# Designing a minibinder against a DUF3303 protein

The target is a DUF3303 domain-containing protein from Alphaproteobacteria, possibly just one domain of it.

Target sequence: MRMMMRFSIPVERGNEAFEDGTLGQVIQTVITETKAEAAYFMLEGGERTGYIFFDLEDVALLPKWNEIMFAALDAAIDVVPALTFDDLKRGLSS

Our starting binder has 69 residues: SDIFAFTVDANGNDYKFILDRDDPEKVYVTVGDINKSTVKAIVEALGSLPDADENEDIRRLREMLESLL

A model of the two together, with the target as the first chain:
């Protein structure tokens, strides 16, 4: 099932993790582990924020990735199902 | 890639859109109670924003959603 992972990183922890290279390393690990189809990064509410879109093959992987992001980055994480425009088009066009 | 992230309130629900500015076919939306009535409400909400016709991201999203109706 296609999922959207949104994460946000507290400013202080994000600065520390940027300076020592942990931020890039952890984010790349999650992109690789999820086999992400897309990943986007921005600032929202003054915090480093990411959106990762991936196919969830096993729901048991969610605690694994959440723990990786929590432990390394103190990240706040939200994972929800997501649609593409093509999914909407197929669903509404019959 | 450069993106436009936007949240729209329609019929008491929040819908988050992620538009990829470098790939006009890459649009994501969070799953919710989405049907033609909801799409119509979202299109109307986007059209009511200040400068809706001048914002290329809003205009693109409106046109894509209108094509579903």
């Amino acid at each position: 099932m296609r999922m959207m992972m949104r994460f946000s990183i507290p400013v202080e922890r994000g600065n520390e993790a940027f300076e020592d290279g942990t931020l890039g390393q952890v984010i790349q690990t999650v992109i690789t582990e999820t086999k992400a189809e897309a990943a986007y990064f921005m600032l929202e509410g003054g915090e480093r924020t990411g959106y990762i879109f991936f196919d969830l093959e096993d729901v048991a992987l969610l605690p694994k990735w959440n723990e990786i992001m929590f432990a390394a980055l103190d990240a706040a994480i939200d994972v929800v199902p997501a649609l593409t425009f093509d999914d909407l088009k197929r669903g509404l066009s019959s | 890639s450069d993106i436009f992230a936007f949240t729209v309130d329609a019929n008491g629900n929040d819908y988050k859109f992620i538009l990829d500015r470098d790939d006009p076919e890459k649009v994501y939306v969070t799953v919710g109670d989405i049907n033609k009535s909801t799409v119509k409400a979202i299109v109307e909400a986007l059209g009511s924003l200040p400068d809706a016709d001048e914002n290329e991201d809003i205009r693109r999203l409106r046109e894509m959603l209108e094509s579903l109706l």

The site spans target strands, which carry the aromatic Y40, Y51 and F53, and a helical patch of F85, L88, K89 and L92. The binder's third strand forms backbone hydrogen bonds with target L83 and F85, while its second helix meets the patch.

Every structure and outcome here is computed, not measured. Each variant is built on and compared with the reference, the best design so far. Substitutions are always in the binder.

## L65→V + L68→D

Up, down or flat: predicted binding after L65→V + L68→D? Down. Helix position 65 only grazes target F85 either way. Binder L68 lies against all four patch residues, whereas aspartate forms a salt bridge with K89 but lets go of L88 and L92. Binder L69 picks up K89 and L92, and V29 loses L88. The charge pair may be poor compensation for hydrophobic packing.

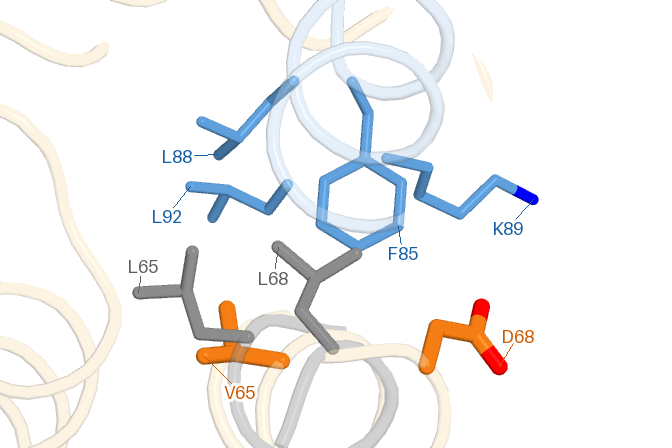
L68→D and L65→V near target F85, L88, K89 and L92, with old side chains gray, new ones orange and target residues blue. Here and below, any dashes link polar atoms that lie close in one sampled model; only those that persist from model to model count as bonds in the text.

## L65→F

Which way would you say L65→F pushes predicted affinity? Down. The leucine only brushes target F85, yet with phenylalanine the binder has no reliable placement. Perhaps the ring disturbs the binder's own packing.

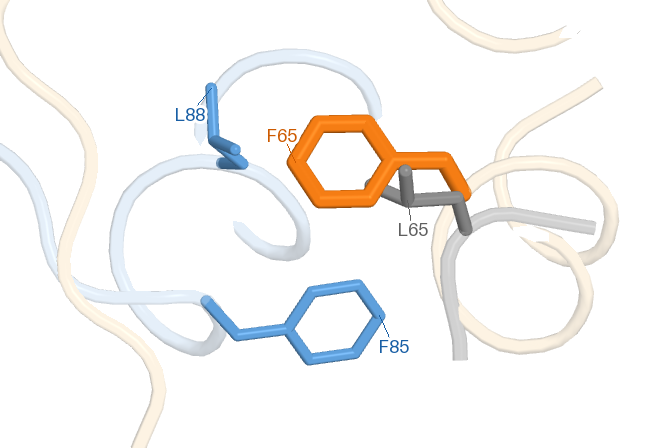
L65→F near target F85 and L88.

## V29→Y + M64→V

Before we order V29→Y + M64→V, does it hurt predicted binding? Yes, it suffers. Binder V29, in the third strand, bonds to the backbone of target L83 and touches L83 and L88; helix residue M64 rests on F85. The variant's pose is uncertain, so crowding by tyrosine and valine's shorter reach are only possibilities.

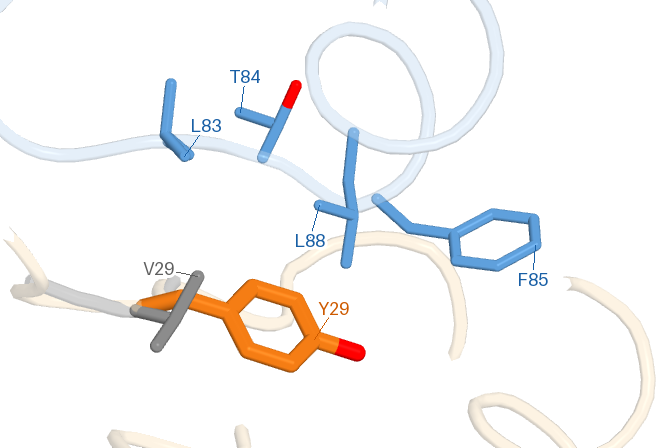
V29→Y beside target L83, T84, F85 and L88.

## A5→Q + D20→N

Does modelled binding rise, fall or hold with A5→Q + D20→N? It falls. In the first strand, glutamine gains hydrogen bonds to target E44 and Y51. In the second, asparagine loses aspartate's hydrogen bond to target Y40, which binder S1 also leaves. The losses around Y40 may outweigh the new bonds.

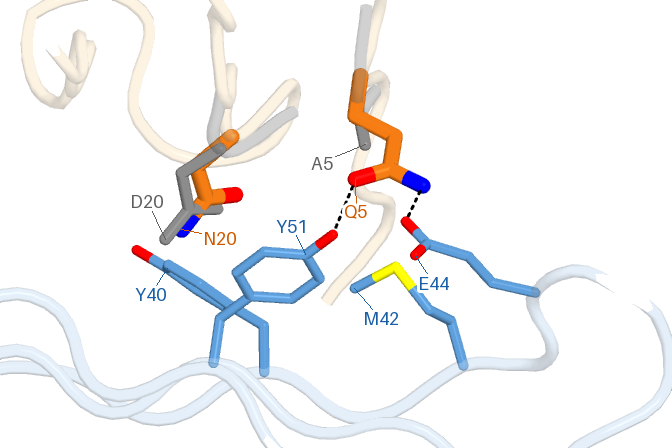
A5→Q and D20→N with target Y40, M42, E44 and Y51.

## I3→R + Y28→R

What is your view of predicted affinity with I3→R + Y28→R? It drops sharply. Binder I3 touches target Y40 and M42. Y28, in the third strand, nestles among target R2, E37, A38, Y40, F53 and T84 and hydrogen-bonds to E37. No dependable pose remains, plausibly because charged arginines suit these partly buried places badly.

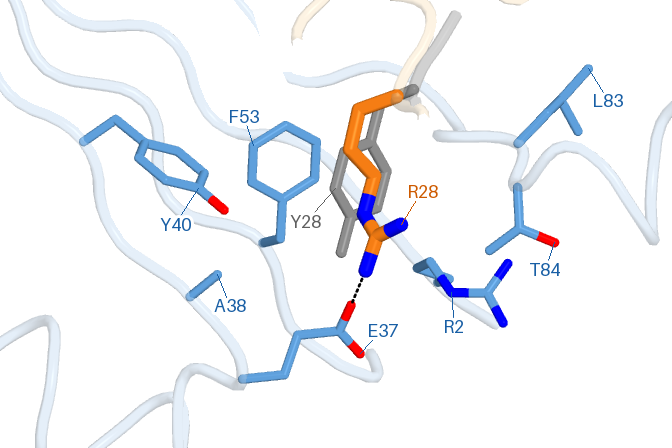
Y28→R among target R2, E37, A38, Y40, F53 and T84.

## F6→V

Would F6→V harm predicted binding? No, it helps, and this variant becomes the reference. Neither side chain at this first-strand position keeps contact with the target, so contacts do not explain the gain. Valine favors strands and might settle the binder's fold.

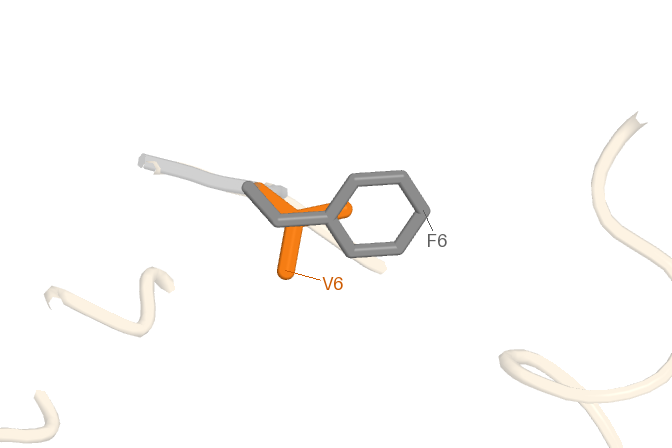
F6→V, with no target residue near enough to draw.

## L68→F

Up, down or flat for computed binding after L68→F? Down. Phenylalanine touches the same target F85, L88, K89 and L92 as leucine. The partners reveal no cause, though a flat ring may fit them less well.

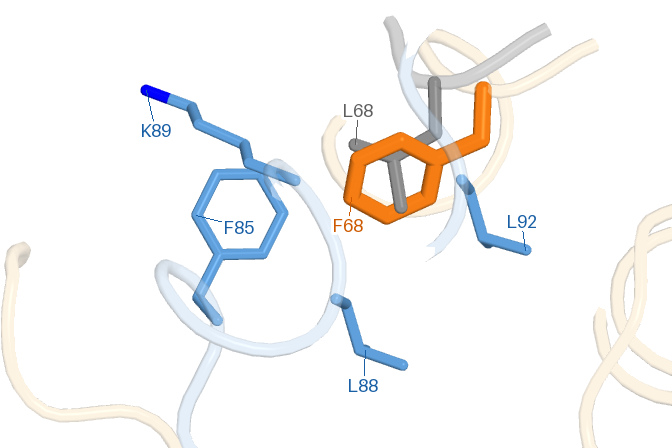
L68→F against target F85, L88, K89 and L92.

## V29→H + L68→M

Where do you think V29→H + L68→M takes predicted affinity? Lower. Histidine keeps valine's contacts but brings polar atoms beside target L83 and L88. Methionine is more flexible than leucine and loses target K89. Either could be responsible.

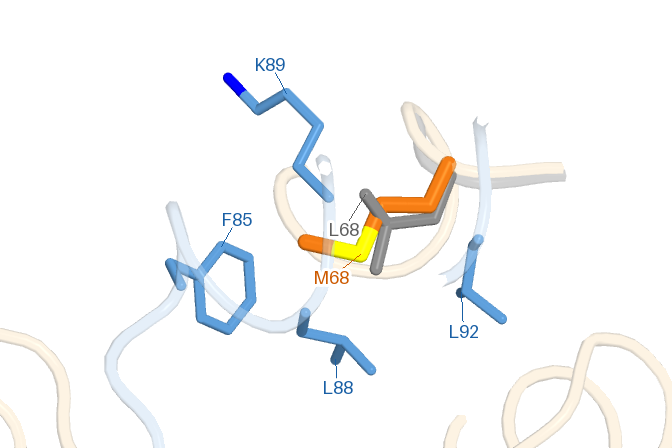
L68→M with target F85, L88, K89 and L92.

## A5→L + Y28→P + M64→V + L68→A

Before ordering A5→L + Y28→P + M64→V + L68→A, should we expect binding to suffer? Yes, severely, and the binder cannot be placed with confidence. Proline removes Y28's broad contacts and tends to disrupt strands, while the smaller helix residues offer less to target F85. Leucine adds bulk near target E44. The blame cannot be divided.

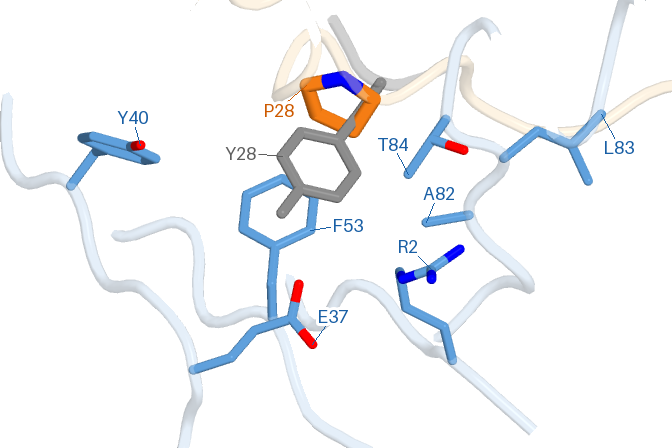
Y28→P near target R2, E37, Y40, F53 and T84.

## K26→R

Is predicted binding higher, lower or level after K26→R? Level, so the reference stays. This third-strand lysine skims target E37, A38 and Y40. Arginine hydrogen-bonds to the E37 backbone and rests on A38, apparently to little benefit.

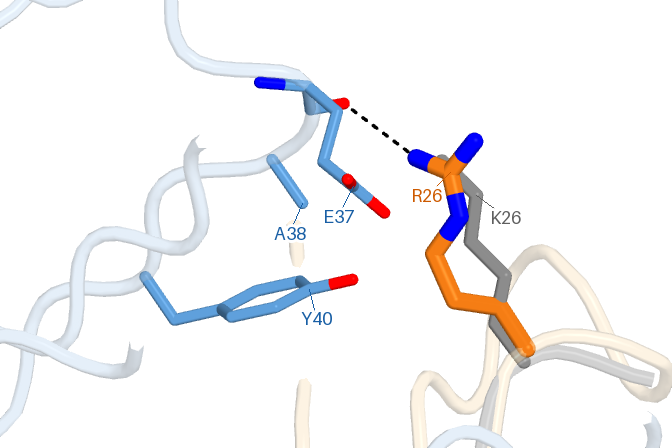
K26→R beside target E37, A38 and Y40.

## I18→V

Would you have I18→V raising or lowering predicted affinity? Neither, it seems, and it is not kept. In the second strand, valine holds target Y51 and F53 but loses Y40. Binder I3 gains Y51, and K16 loses its salt bridge with target E44. A slightly smaller hydrophobic group appears sufficient.

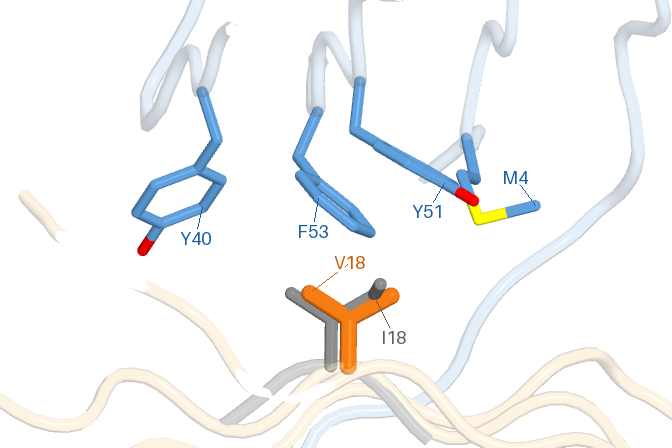
I18→V with target M4, Y40, Y51 and F53.

## A5→V + E66→R

Does A5→V + E66→R cost us predicted binding? No, it improves it, and both substitutions enter the reference. Alanine barely reaches target E44, whereas valine meets the Y51 ring, although binder K16 loses its E44 salt bridge. Helix position 66 has no lasting target contact either way. The new packing is a plausible cause, but the charge reversal may contribute.

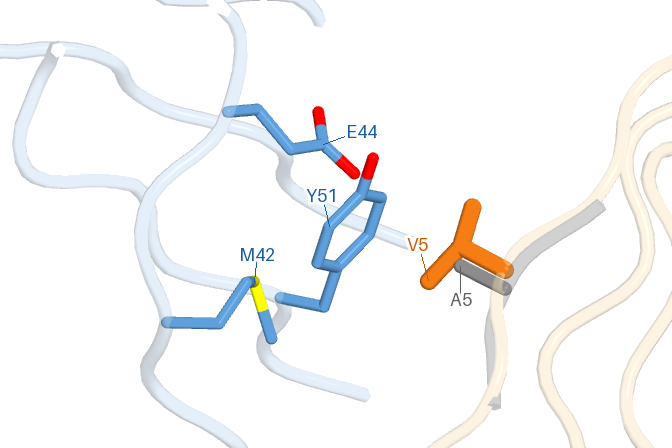
A5→V near target M42, E44 and Y51.

## I18→V alongside V5 and R66

Up, down or flat: predicted binding after I18→V on this reference? Flat, and I18 stays. Valine again gives up target Y40 while retaining Y51 and F53, and binder K16 now touches target M4.

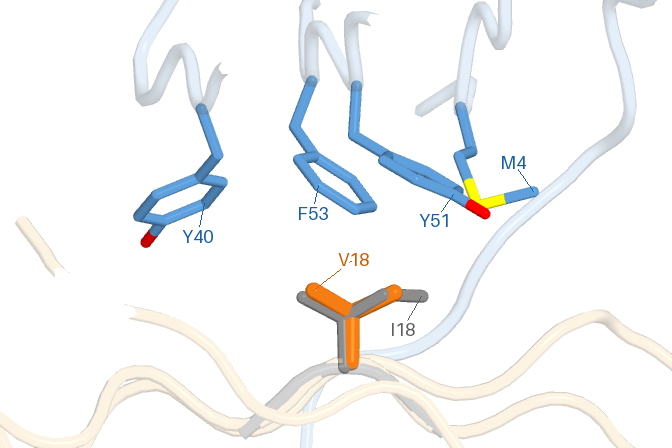
I18→V among target M4, Y40, Y51 and F53.

## K16→R + K26→R

How do you expect K16→R + K26→R to move modelled affinity? Hardly at all, so neither is adopted. At second-strand position 16, arginine hydrogen-bonds to target Y51 as lysine does, and leaves a positive charge near target R6. Binder R26 settles against target A38. The chemistry changes little.

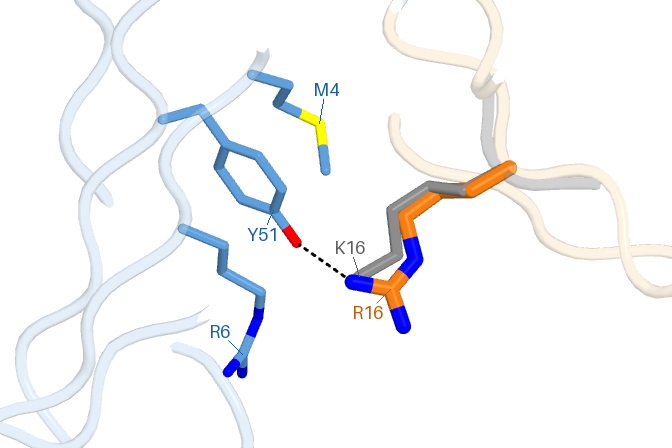
K16→R near target M4, R6 and Y51.

## S1→Y + Y28→R + N35→A + S67→W

Before S1→Y + Y28→R + N35→A + S67→W goes on order, does it damage predicted binding? Yes, greatly, leaving no trustworthy pose. Binder S1 touches target Y40, while N35 and S67 only graze L92 and F85 respectively. Losing Y28's many contacts is the natural suspect, but the two added rings could also interfere.

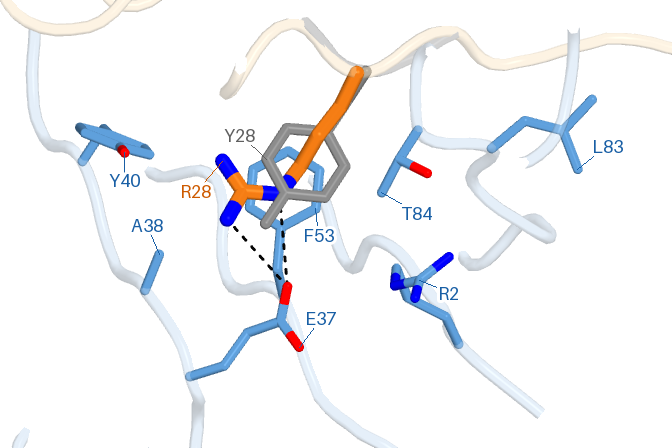
Y28→R facing target R2, E37, A38, Y40, F53 and T84.

## I18→T + L68→M

Does computed binding climb, slip or hold with I18→T + L68→M? It falls a long way. Threonine keeps target F53 but loses Y40 and Y51. Methionine retains the whole helical patch, though binder V29 loses L88. Since similarly sized valine is tolerated at 18, threonine's hydroxyl may sit poorly among the rings, but methionine could share the blame.

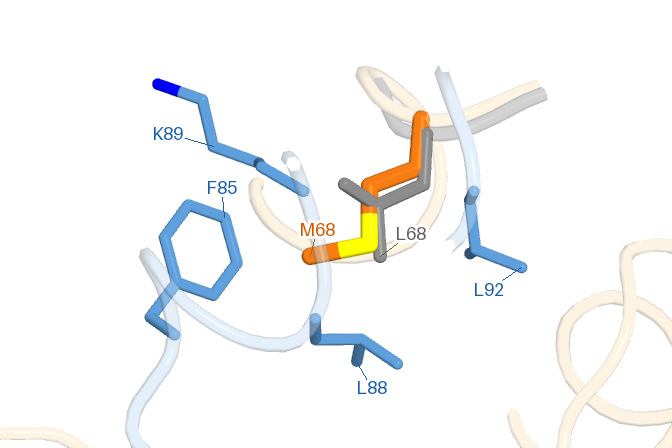
L68→M against target F85, L88, K89 and L92.

## I3→A + K16→R + I18→V + I34→W

What would you say I3→A + K16→R + I18→V + I34→W does to predicted affinity? It raises it, and all four join the reference. Loop residue W34 spans target L83 and L88, where isoleucine reached only L88. Binder A3 keeps target Y40 but loses M42, and R16 and V18 preserve their predecessors' contacts. Binder Y28 regains Y40, while V31 loses A82 and L83. Tryptophan's wider coverage may help, though this variant cannot isolate it.

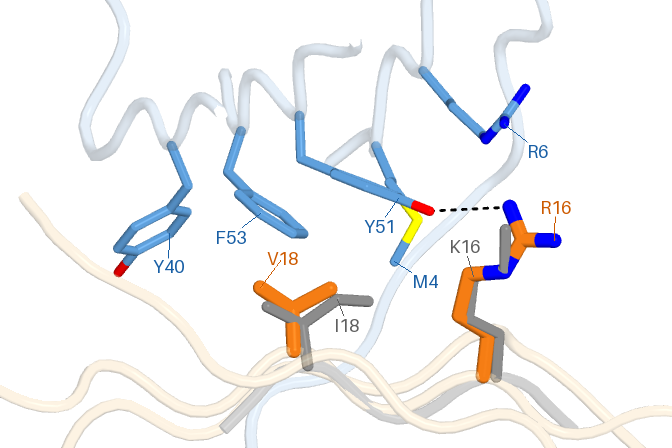
I18→V and K16→R with target M4, R6, Y40, Y51 and F53.

## W34→V

Would W34→V weaken predicted binding? Yes, so tryptophan stays. Valine reaches target L88 but not L83, and binder V31 loses both its packing and its backbone hydrogen bond with target P81. The large ring probably helps anchor this loop.

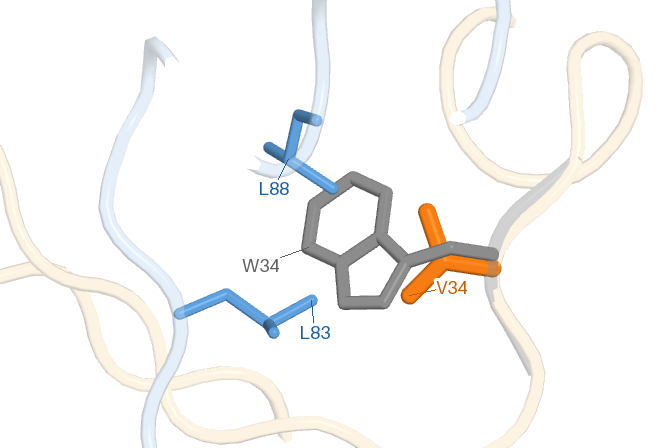
W34→V beside target L83 and L88.

## The resulting design

The best design carries I3→A + A5→V + F6→V + K16→R + I18→V + I34→W + E66→R. Its predicted binding is far better than the start's, and its interface is modelled with confidence.

Final sequence: SDAFVVTVDANGNDYRFVLDRDDPEKVYVTVGDWNKSTVKAIVEALGSLPDADENEDIRRLREMLRSLL

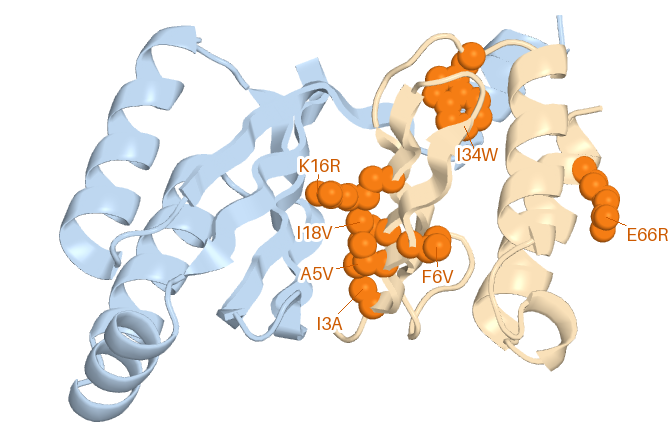
The final complex, with the target pale blue, the binder pale orange and the changed side chains as orange spheres.

## What this target wants

The predictions favor a strand laid along the target backbone, with binder V27, V29 and V31 bonding to target F85, L83 and P81. They favor keeping Y28, the most widely connected side chain, and compact, nonpolar V29, though neither was replaced alone.

Over the target's aromatic rings, the better models have valine or isoleucine at binder position 18, valine at 5, D20 bonding to target Y40, and lysine or arginine at 16 bonding to Y51. Toward the helical patch, they favor tryptophan over valine at 34, leucine at 68 and retaining M64. Away from the interface, valine is preferred to phenylalanine at 6.

The predictions argue against phenylalanine at 65 or 68 and, less directly, against arginine or proline at 28 and polar groups at 18, 29 or 68. An added hydrogen bond or salt bridge is no guarantee of better predicted binding; close hydrophobic fit appears to matter more here.